The nanobody covers a patch of its target, a SnoaL-like domain-containing protein, made up of one face of a helix, a neighbouring strand and the acidic loop that leads into that strand. All structures and binding effects described here are computed, and none has been measured. Residues are numbered sequentially along each chain, not by an antibody scheme.

Target sequence: MCQATHDLSAIFDEHVADEFVAKDVAATMATMVAEPNVNHVPTMMGGVGGAALTEFYTNYFIGHWPEDTTISPVCRTVGADRVVDEMIMSFTHDIPMPAFLPNVAPTGRPVMLPVVVVMGIEGGKVAYERIYWDQASLLAQIGLLDDTELPITGAVQARKVLDQDLPANTLLSKPHTADE

Starting nanobody: DVQLVESGGGLVQPGGSLRLSCAASGRTSGRQTPGWFRQAPGKAREFVVAIDGFGRTDDAVSLEGRFTISRDNAKNTVYLQINSLRPEDTAVYYCASSDAWLVLNLKGENLYDYWGQGTLVTVSS

Folding the sequences together gives this model.
């Protein structure tokens, strides 16, 4: 019985529950190493170190999600020291959301967005997180990015994750007005 | 698809107790959010109680804690324990479930994807 293993999936779930369910900054930080690193990749929101992340969670993350927010599972991969979780986030953009949309006023628009979280775990504690999504899709869905002539999909990309039989390659039919 | 089947409804006397069951079948992720709703005759369907995969529960304040949700993941079954039954608890009780592993507002009826057909609870007057 010398194997000291941590249930990485349970650690991931506890961290998320402290963020979204308990909405408890101290409990969230308690799941993390002393100097963690969190980055919301498209917006560079997050922080490095306990003090910066305490400020980030307090002011910009916990409590800053629309009431109709849901997170649906797609697939979770558990490695030796990290978890990669694929998920679909859905919400109506009716409050400020600094982690995903810093300095953007609420638009009232519905959003459905594939999100990937990479969480590194050291000694049973969260050491780092990187959160990935398609910011062009998000901005198009809320009406801030005109995608008329851009190779951008909106909410349909999330539905395609859930239903692989939806049409592929649809952007090839989209008009592109460029200098020829 | 997920199918939900409620059972355990029936006629009870005031002050009694009843336990409803909701068996889930079909393809489930095991990371779903179940809840209970009810609809009295002539009234809108209303939230009773829900529990998420993290063990957080939320219940309607007007029900004064008389309704308790629990789950048995090994059996894919969710329970509603109803205590101190009153005539105004007479309703069709519905089990609901969301594919979402996290539902920030557990009371949001529109956030639940699957619904059972309901089971009738009648409290004699």
């Amino acid at each position: 019985m010398c194997q000291a293993t941590h249930d990485l999936s349970a650690i991931f779930d506890e961290h998320v529950a402290d963020e979204f369910v308990a909405k408890d900054v101290a409990a969230t930080m308690a799941t993390m190493v002393a100097e963690p690193n969190v980055n919301h990749v498209p917006t560079m929101m997050g922080g490095v170190g306990g003090a910066a992340l305490t400020e980030f969670y307090t002011n910009y993350f916990i409590g800053h999600w629309p009431e109709d927010t849901t997170i649906s599972p797609v697939c979770r991969t558990v490695g030796a020291d990290r978890v990669v979780d694929e998920m679909i986030m859905s919400f109506t953009h009716d409050i400020p959301m600094p982690a995903f949309l810093p300095n953007v006023a609420p638009t009232g628009r519905p959003v459905m967005l594939p999100v990937v979280v990479v969480m590194g775990i050291e000694g049973g504690k969260v050491a780092y997180e990187r959160i990935y999504w398609d910011q062009a899709s998000l901005l198009a869905q809320i009406g801030l990015l005109d995608d008329t002539e851009l190779p951008i999909t909106g909410a349909v990309q999330a539905r395609k994750v859930l239903d692989q039989d939806l049409p592929a390659n649809t952007l090839l039919s989209k008009p592109h007005t460029a200098d020829e | 698809d997920v199918q939900l089947v409620e059972s355990g409804g029936g006629l009870v006397q005031p002050g009694g107790s009843l336990r409803l069951s909701c068996a889930a079948s079909g393809r489930t992720s095991g990371r779903q959010t179940p809840g209970w709703f009810r609809q009295a005759p002539g009234k809108a369907r209303e939230f009773v109680v829900a529990i998420d995969g993290f063990g957080r529960t939320d219940d309607a304040v007007s029900l004064e804690g008389r309704f308790t949700i629990s789950r048995d993941n090994a059996k894919n079954t969710v329970y509603l324990q109803i205590n101190s039954l009153r005539p105004e608890d007479t309703a069709v009780y519905y089990c609901a479930s969301s594919d979402a592993w996290l539902v920030l507002n557990l009371k949001g009826e529109n956030l639940y994807d699957y619904w059972g057909q309901g089971t009738l609870v009648t409290v004699s007057s």

In the starting model, CDR3 runs alongside the target, with backbone hydrogen bonds from Trp101 and Leu102 to target Ile71, from Leu104 to Thr69 and from Asn105 to Glu67. CDR2 rests on the helix, and CDR1 reaches target Pro73. Mutations are always in the nanobody, and each mutant is built on, and compared with, the best design so far.

D52S/N105Q changes Asp52 in CDR2, which only grazes target Val21, and Asn105, whose backbone bonds to target Glu67. Predicted binding is greatly reduced. No reliable model of the complex emerges, so it is unclear which of these modest changes is responsible.

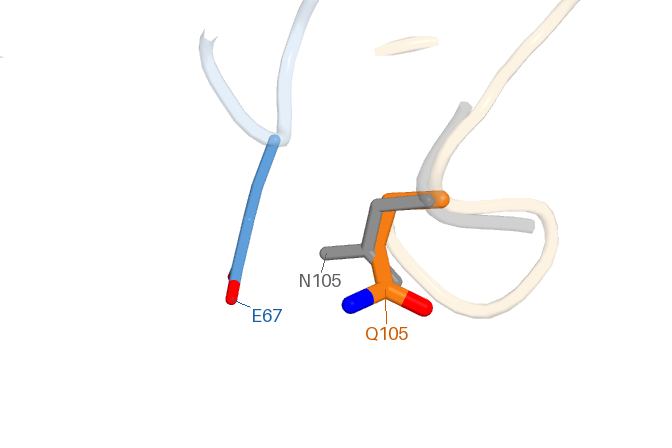
N105Q beside target Glu67, with the old side chain in gray, the new one in orange and target residues in blue. The close-ups each come from a single predicted structure, whose polar contacts are dashed; the description keeps to bonds found in a majority of the models.

R31G/D99E/L102V/N105L alters Asn105 along with Arg31, which lies on target Pro73, near Arg76, and forms a salt bridge with Asp85. Asp99 brushes target Ser72 and Pro73, while Leu102 packs against Phe20 and Ile71. The predicted effect is strongly negative, and the nanobody cannot be placed with confidence. A shorter valine may fail to reach Phe20, though the other mutations could also contribute.

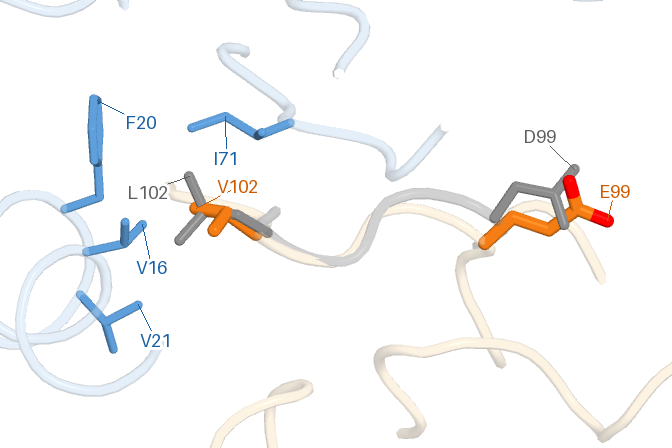
L102V and D99E, with target Val16, Phe20, Val21 and Ile71.

R31K/F54K/D99T revisits Arg31 and Asp99 and replaces Phe54, which lies against Asp13, Ala17 and Val21 of the target helix. This mutant is expected to be a much weaker binder. Its binding mode is uncertain, but a charged lysine is plausibly a poor substitute for a ring on this largely nonpolar spot.

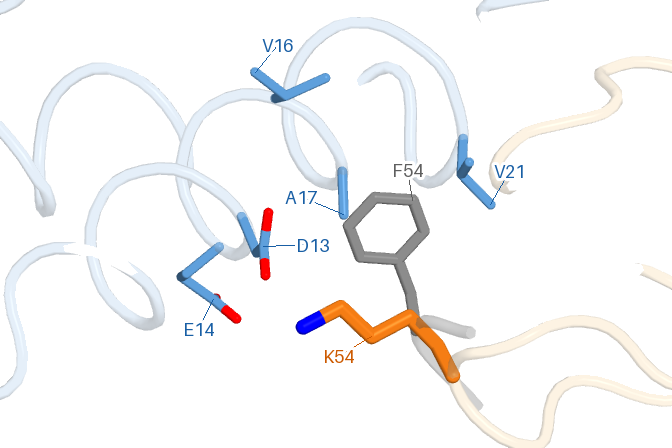
F54K, with target Asp13, Val16, Ala17 and Val21.

R31F/L104V pairs another replacement of Arg31 with a change at Leu104, which sits against target Phe20, Trp65 and Thr69. Predicted affinity is lower. Phe31 finds no lasting contact, and Val104 keeps its backbone bond but no longer reaches Trp65. Nanobody Phe54 and Arg56 both leave target Val21, with Arg56 turning to Ala17 and Asp18. The shorter side chain at 104 probably fills its hydrophobic site less well.

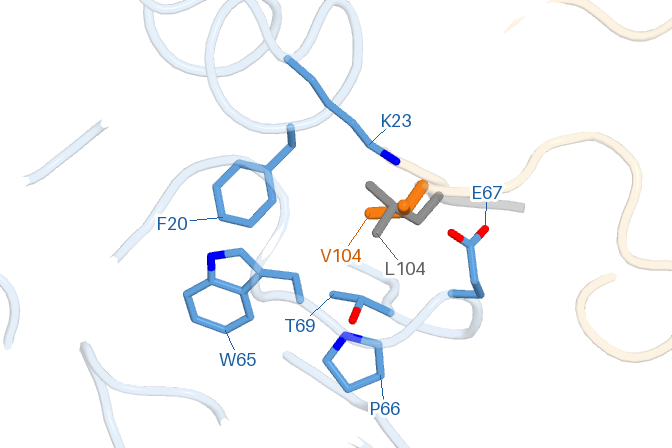
L104V, with target Phe20, Trp65 and Thr69.

T57I/W101R changes Thr57, which makes no regular contact with the target, and Trp101, which covers target Phe12, Val16, Ile71 and Pro73. The pair is predicted to stabilize the complex and is carried forward. Ile57 stays off the target. Arg101 gives up the ring's packing but keeps the backbone bond and forms a salt bridge with target Asp13, while nanobody Gln32 settles on Pro73. Arg101 is now near target Arg76, and Arg31 no longer is. The salt bridge may contribute, although the two mutations are not tested apart.

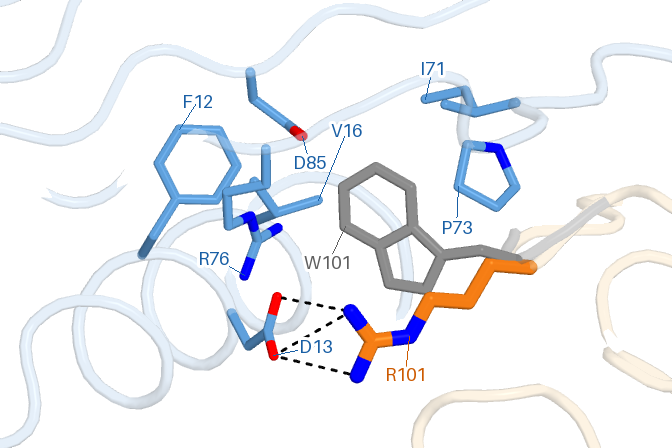
W101R, with target Phe12, Asp13, Val16, Ile71, Pro73 and Arg76.

D52S/R101S/L104N alters Asp52 at the edge of target Val21, Arg101 with its link to Asp13, and Leu104 against Phe20 and Trp65. The predicted effect is large and negative. No dependable pose results. Serine cannot form the salt bridge and asparagine puts a polar group against aromatic rings, so either could be costly.

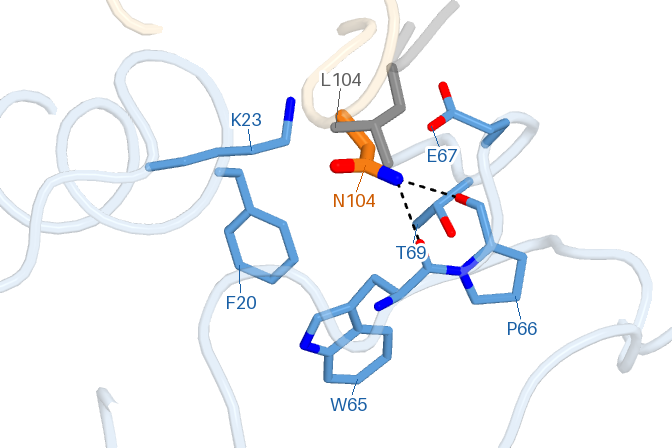
L104N, with target Phe20, Trp65, Glu67 and Thr69.

D52L/D99P/A100H/L104D changes the lightly engaged Asp52 and Asp99, Ala100 on target Thr70, and Leu104 in its aromatic site. Predicted binding is sharply reduced, and the docking is unresolved. Aspartate at 104 would bring a negative charge between hydrophobic residues and target Glu67, one possible cause among several.

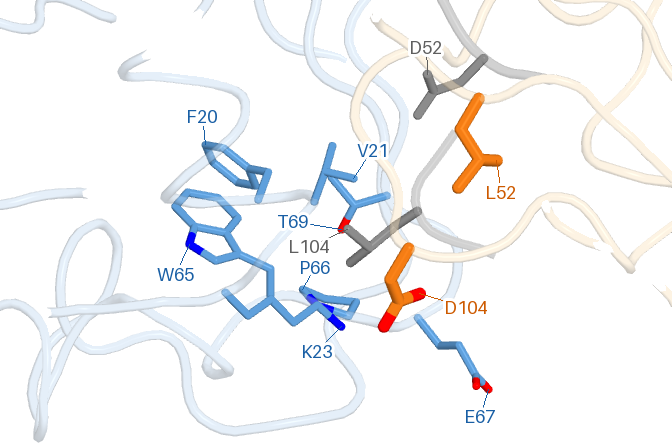
L104D and D52L overlaid on the earlier design's pose, with target Phe20, Val21, Trp65 and Glu67.

R101F/L102F/N105H puts rings in place of Arg101, Leu102 and Asn105, which contact target Asp13, Phe20 and Glu67 respectively. The set is predicted to destabilize the complex severely. The model settles on no clear arrangement. Losing the salt bridge or crowding the closely paired backbones could account for this.

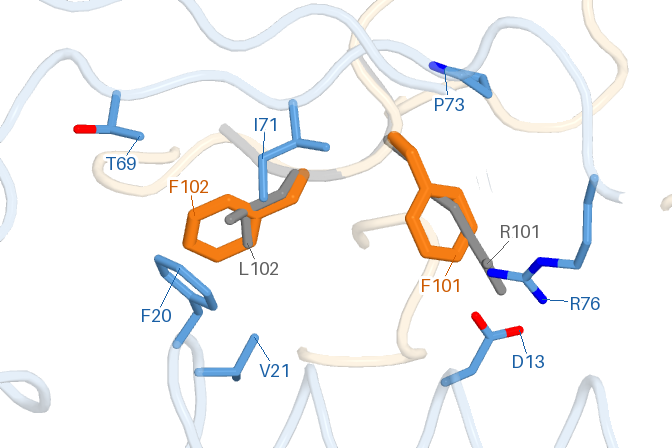
L102F and R101F, with target Asp13, Phe20, Ile71 and Pro73.

Q32L/F54Y/L104I replaces Gln32 on target Pro73, Phe54 on the helix and Leu104 against Phe20, Trp65, Glu67 and Thr69. The mutant is expected to be a weaker binder. Leu32 loses touch with the target, Tyr54 loses Val21, and Ile104 retains only Thr69. Isoleucine has the same volume as leucine but branches closer to the backbone, which may keep it from reaching the aromatic pair.

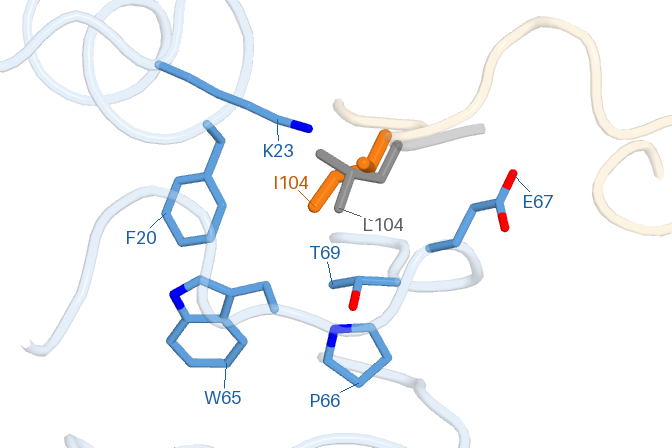
L104I, with target Phe20, Trp65, Glu67 and Thr69.

R56K/D99M/G108L changes Arg56 on target Val21, Asp99 at the fringe of Ser72 and Pro73, and Gly108, which has no consistent contact. Predicted affinity is higher, and this becomes the best design so far. Lys56 and Met99 touch what their predecessors did, while Leu108 adds packing against target Asp68. Nanobody Arg31 and Arg101 take over Pro73 from Gln32, and Leu104 reaches target Lys23. The extra surface covered by Leu108 may help, but its share is not isolated.

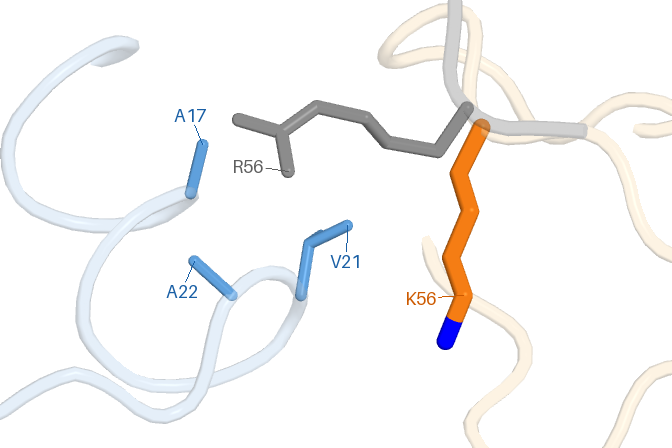
R56K, with target Ala17, Val21 and Ala22.

R31K/R101F/L104I/L108F alters Arg31 on target Pro73, Arg101 at Asp13, Leu104 in the aromatic site and Leu108 on Asp68. Predicted binding is heavily reduced. Phe101 lies along target Ile71, Ser72 and Pro73, Lys31 takes over the salt bridge to Asp13, and Phe108 touches Glu67 and Asp68. Ile104 lets go of Phe20, Lys23 and Trp65, a loss that the new contacts apparently cannot offset.

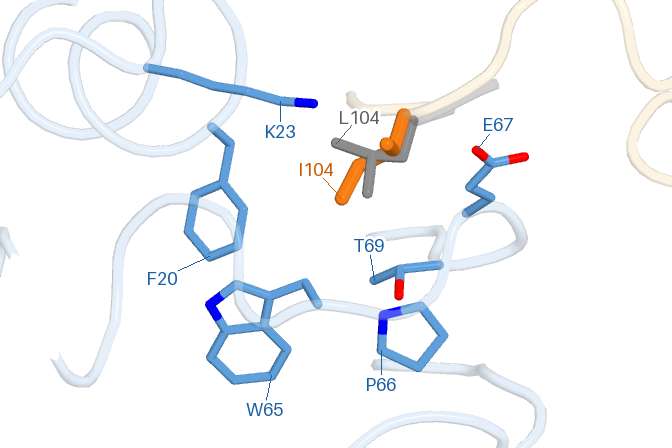
L104I, with target Phe20, Lys23, Trp65, Glu67 and Thr69.

R101K/L111M swaps Arg101, the partner of target Asp13, and Leu111, which spans target Asp68 and Thr70. Predicted affinity is far lower. Lys101 reproduces arginine's contacts, salt bridge included, while Met111 loses Thr70 and nanobody Phe54 slips off Val21. These small differences do not readily explain so large a drop, and they suggest that a salt bridge at 101 is not enough by itself.

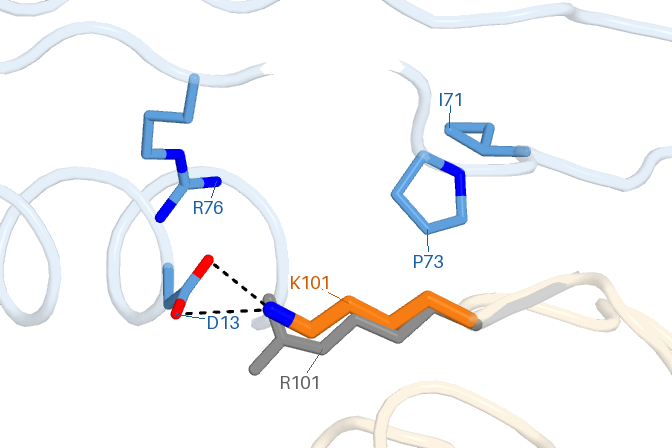
R101K, with target Asp13, Ile71, Pro73 and Arg76.

L102V/N105R changes Leu102, against target Phe20 and Ile71, and Asn105, which now has a further hydrogen bond to Glu67 besides the backbone one. The combination is predicted to destabilize the complex considerably. Val102 loses Phe20, and nanobody Leu104 loses Lys23. Arg105 trades the extra hydrogen bond for a salt bridge to Glu67. An exposed ion pair is probably poor compensation for hydrophobic packing.

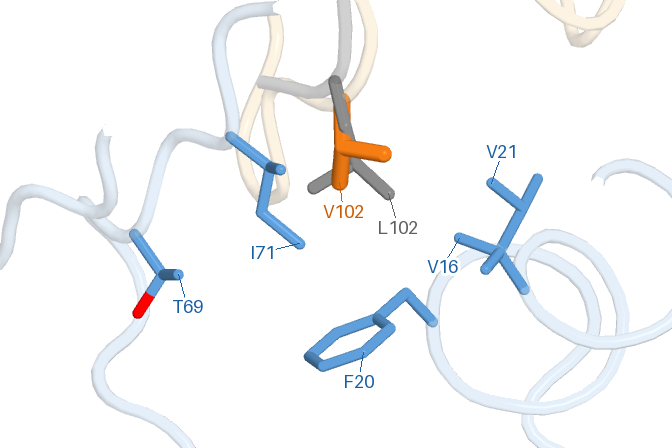
L102V, with target Val16, Phe20, Val21 and Ile71.

R31T/D58E/V103I/E109A replaces Arg31 on target Pro73, Val103 on Thr70, and Asp58 and Glu109, neither of which holds a contact. The predicted effect is positive, and all four mutations are kept. Ile103 stays on Thr70, and the other three are clear of the target. Nanobody Gln32 returns to Pro73, and Leu104 leaves Lys23. The contacts offer no clear explanation, though isoleucine may cover Thr70 more fully and Ala109 removes a negative charge from a loop that faces acidic residues.

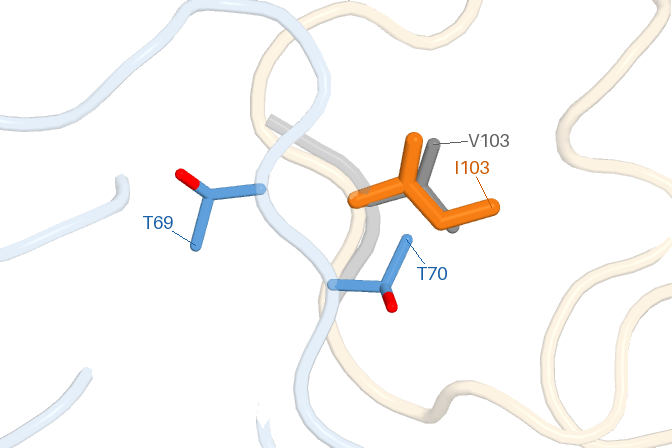
V103I, with target Thr69 and Thr70.

R101K/L102P/L108R changes Arg101 and Leu102, both backbone-bonded to target Ile71, and Leu108 on Asp68. A much weaker binder is expected, and no trustworthy complex is obtained. Proline has no backbone NH and restricts the chain's shape, so it may disrupt the pairing with the target strand.

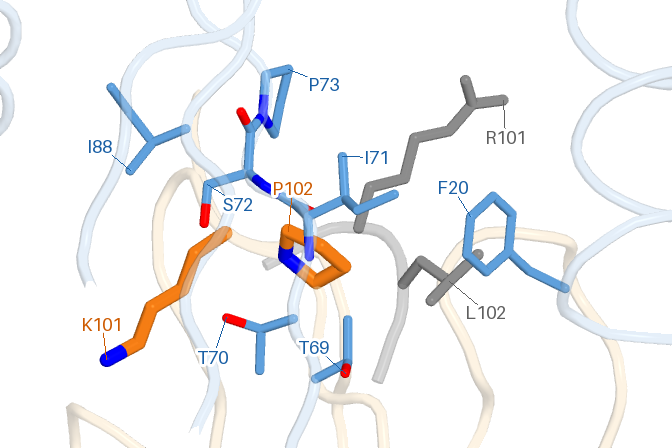
R101K and L102P overlaid on the earlier design's pose, with target Phe20, Thr70, Ile71 and Pro73.

Q32D/T33S/R101M/L104I alters Gln32 on target Pro73, the noncontacting Thr33, Arg101 at Asp13, and Leu104 against Phe20 and Trp65. Predicted binding is reduced. Asp32 and Ser33 stay off the target, Met101 touches Pro73 but cannot form the salt bridge, and target Val21 passes from nanobody Phe54 to Leu102. Ile104 again misses both aromatic residues, which supports the idea that side-chain shape matters there.

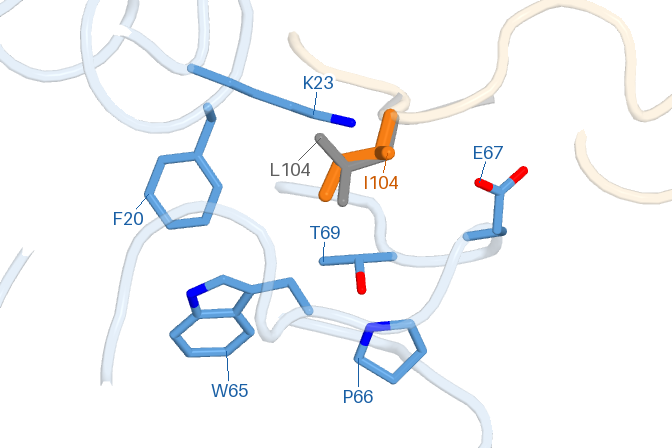
L104I, with target Phe20, Trp65, Glu67 and Thr69.

A100R/L104I replaces Ala100 on target Thr70 and Leu104 on Phe20, Trp65 and Thr69. The predicted effect is strongly negative, leaving the nanobody without a well-defined position. Arginine may be too bulky beside the strand, adding to the poorer fit seen for isoleucine at 104.

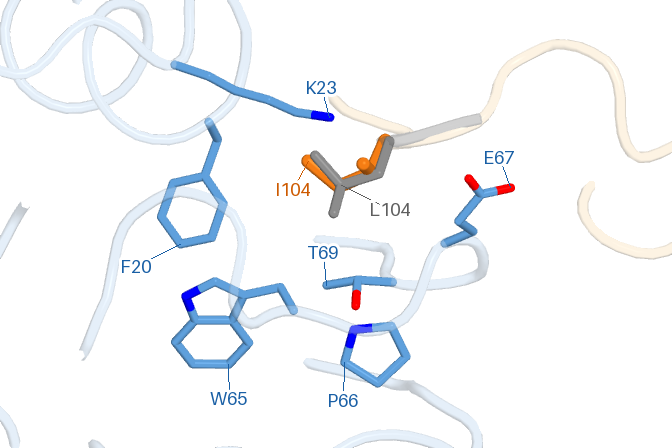
L104I overlaid on the earlier design's pose, with target Phe20, Trp65 and Thr69.

The best design overall combines T57I/W101R, R56K/D99M/G108L and R31T/D58E/V103I/E109A. Its interface is modelled with confidence, and its predicted affinity is far higher than that of the starting nanobody.

Final nanobody: DVQLVESGGGLVQPGGSLRLSCAASGRTSGTQTPGWFRQAPGKAREFVVAIDGFGKIEDAVSLEGRFTISRDNAKNTVYLQINSLRPEDTAVYYCASSMARLILNLKLANLYDYWGQGTLVTVSS

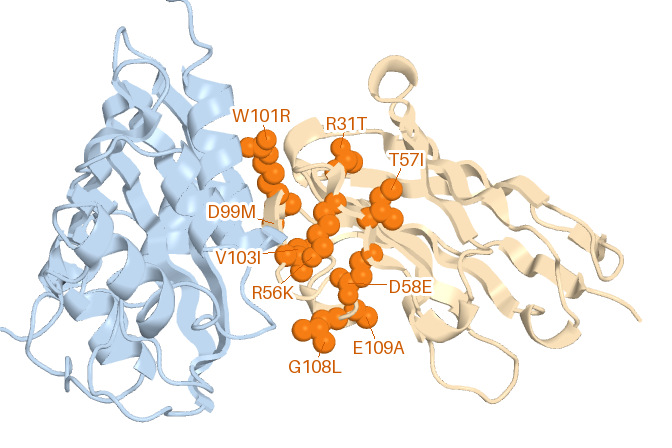
The final complex, with the target in pale blue, the nanobody in pale orange and side chains that differ from the start as orange spheres.

For this target, the predictions favor a CDR3 whose backbone pairs with target Glu67, Thr69 and Ile71, with leucines at 102 and 104. Leu102 reaches target Phe20, and Leu104 reaches both Phe20 and Trp65. Every mutant that replaces either is predicted to bind less well, although each also carries other changes. Arginine is the preferred residue at 101, opposite target Asp13, and asparagine at 105, beside Glu67.

Around this core, the models favor Phe54 on the helix, a small residue at 100, and aliphatic side chains at 103, 108 and 111 over target Asp68 and Thr70. Positions 31, 56 and 99 can accept change, as can the noncontacting 57, 58 and 109. The predictions argue against valine or isoleucine at 104, polar or acidic groups in that aromatic site, and valine, phenylalanine or proline at 102. They also caution against giving up hydrophobic packing for a surface salt bridge at the loop, and against assuming that lysine can stand in for Arg101.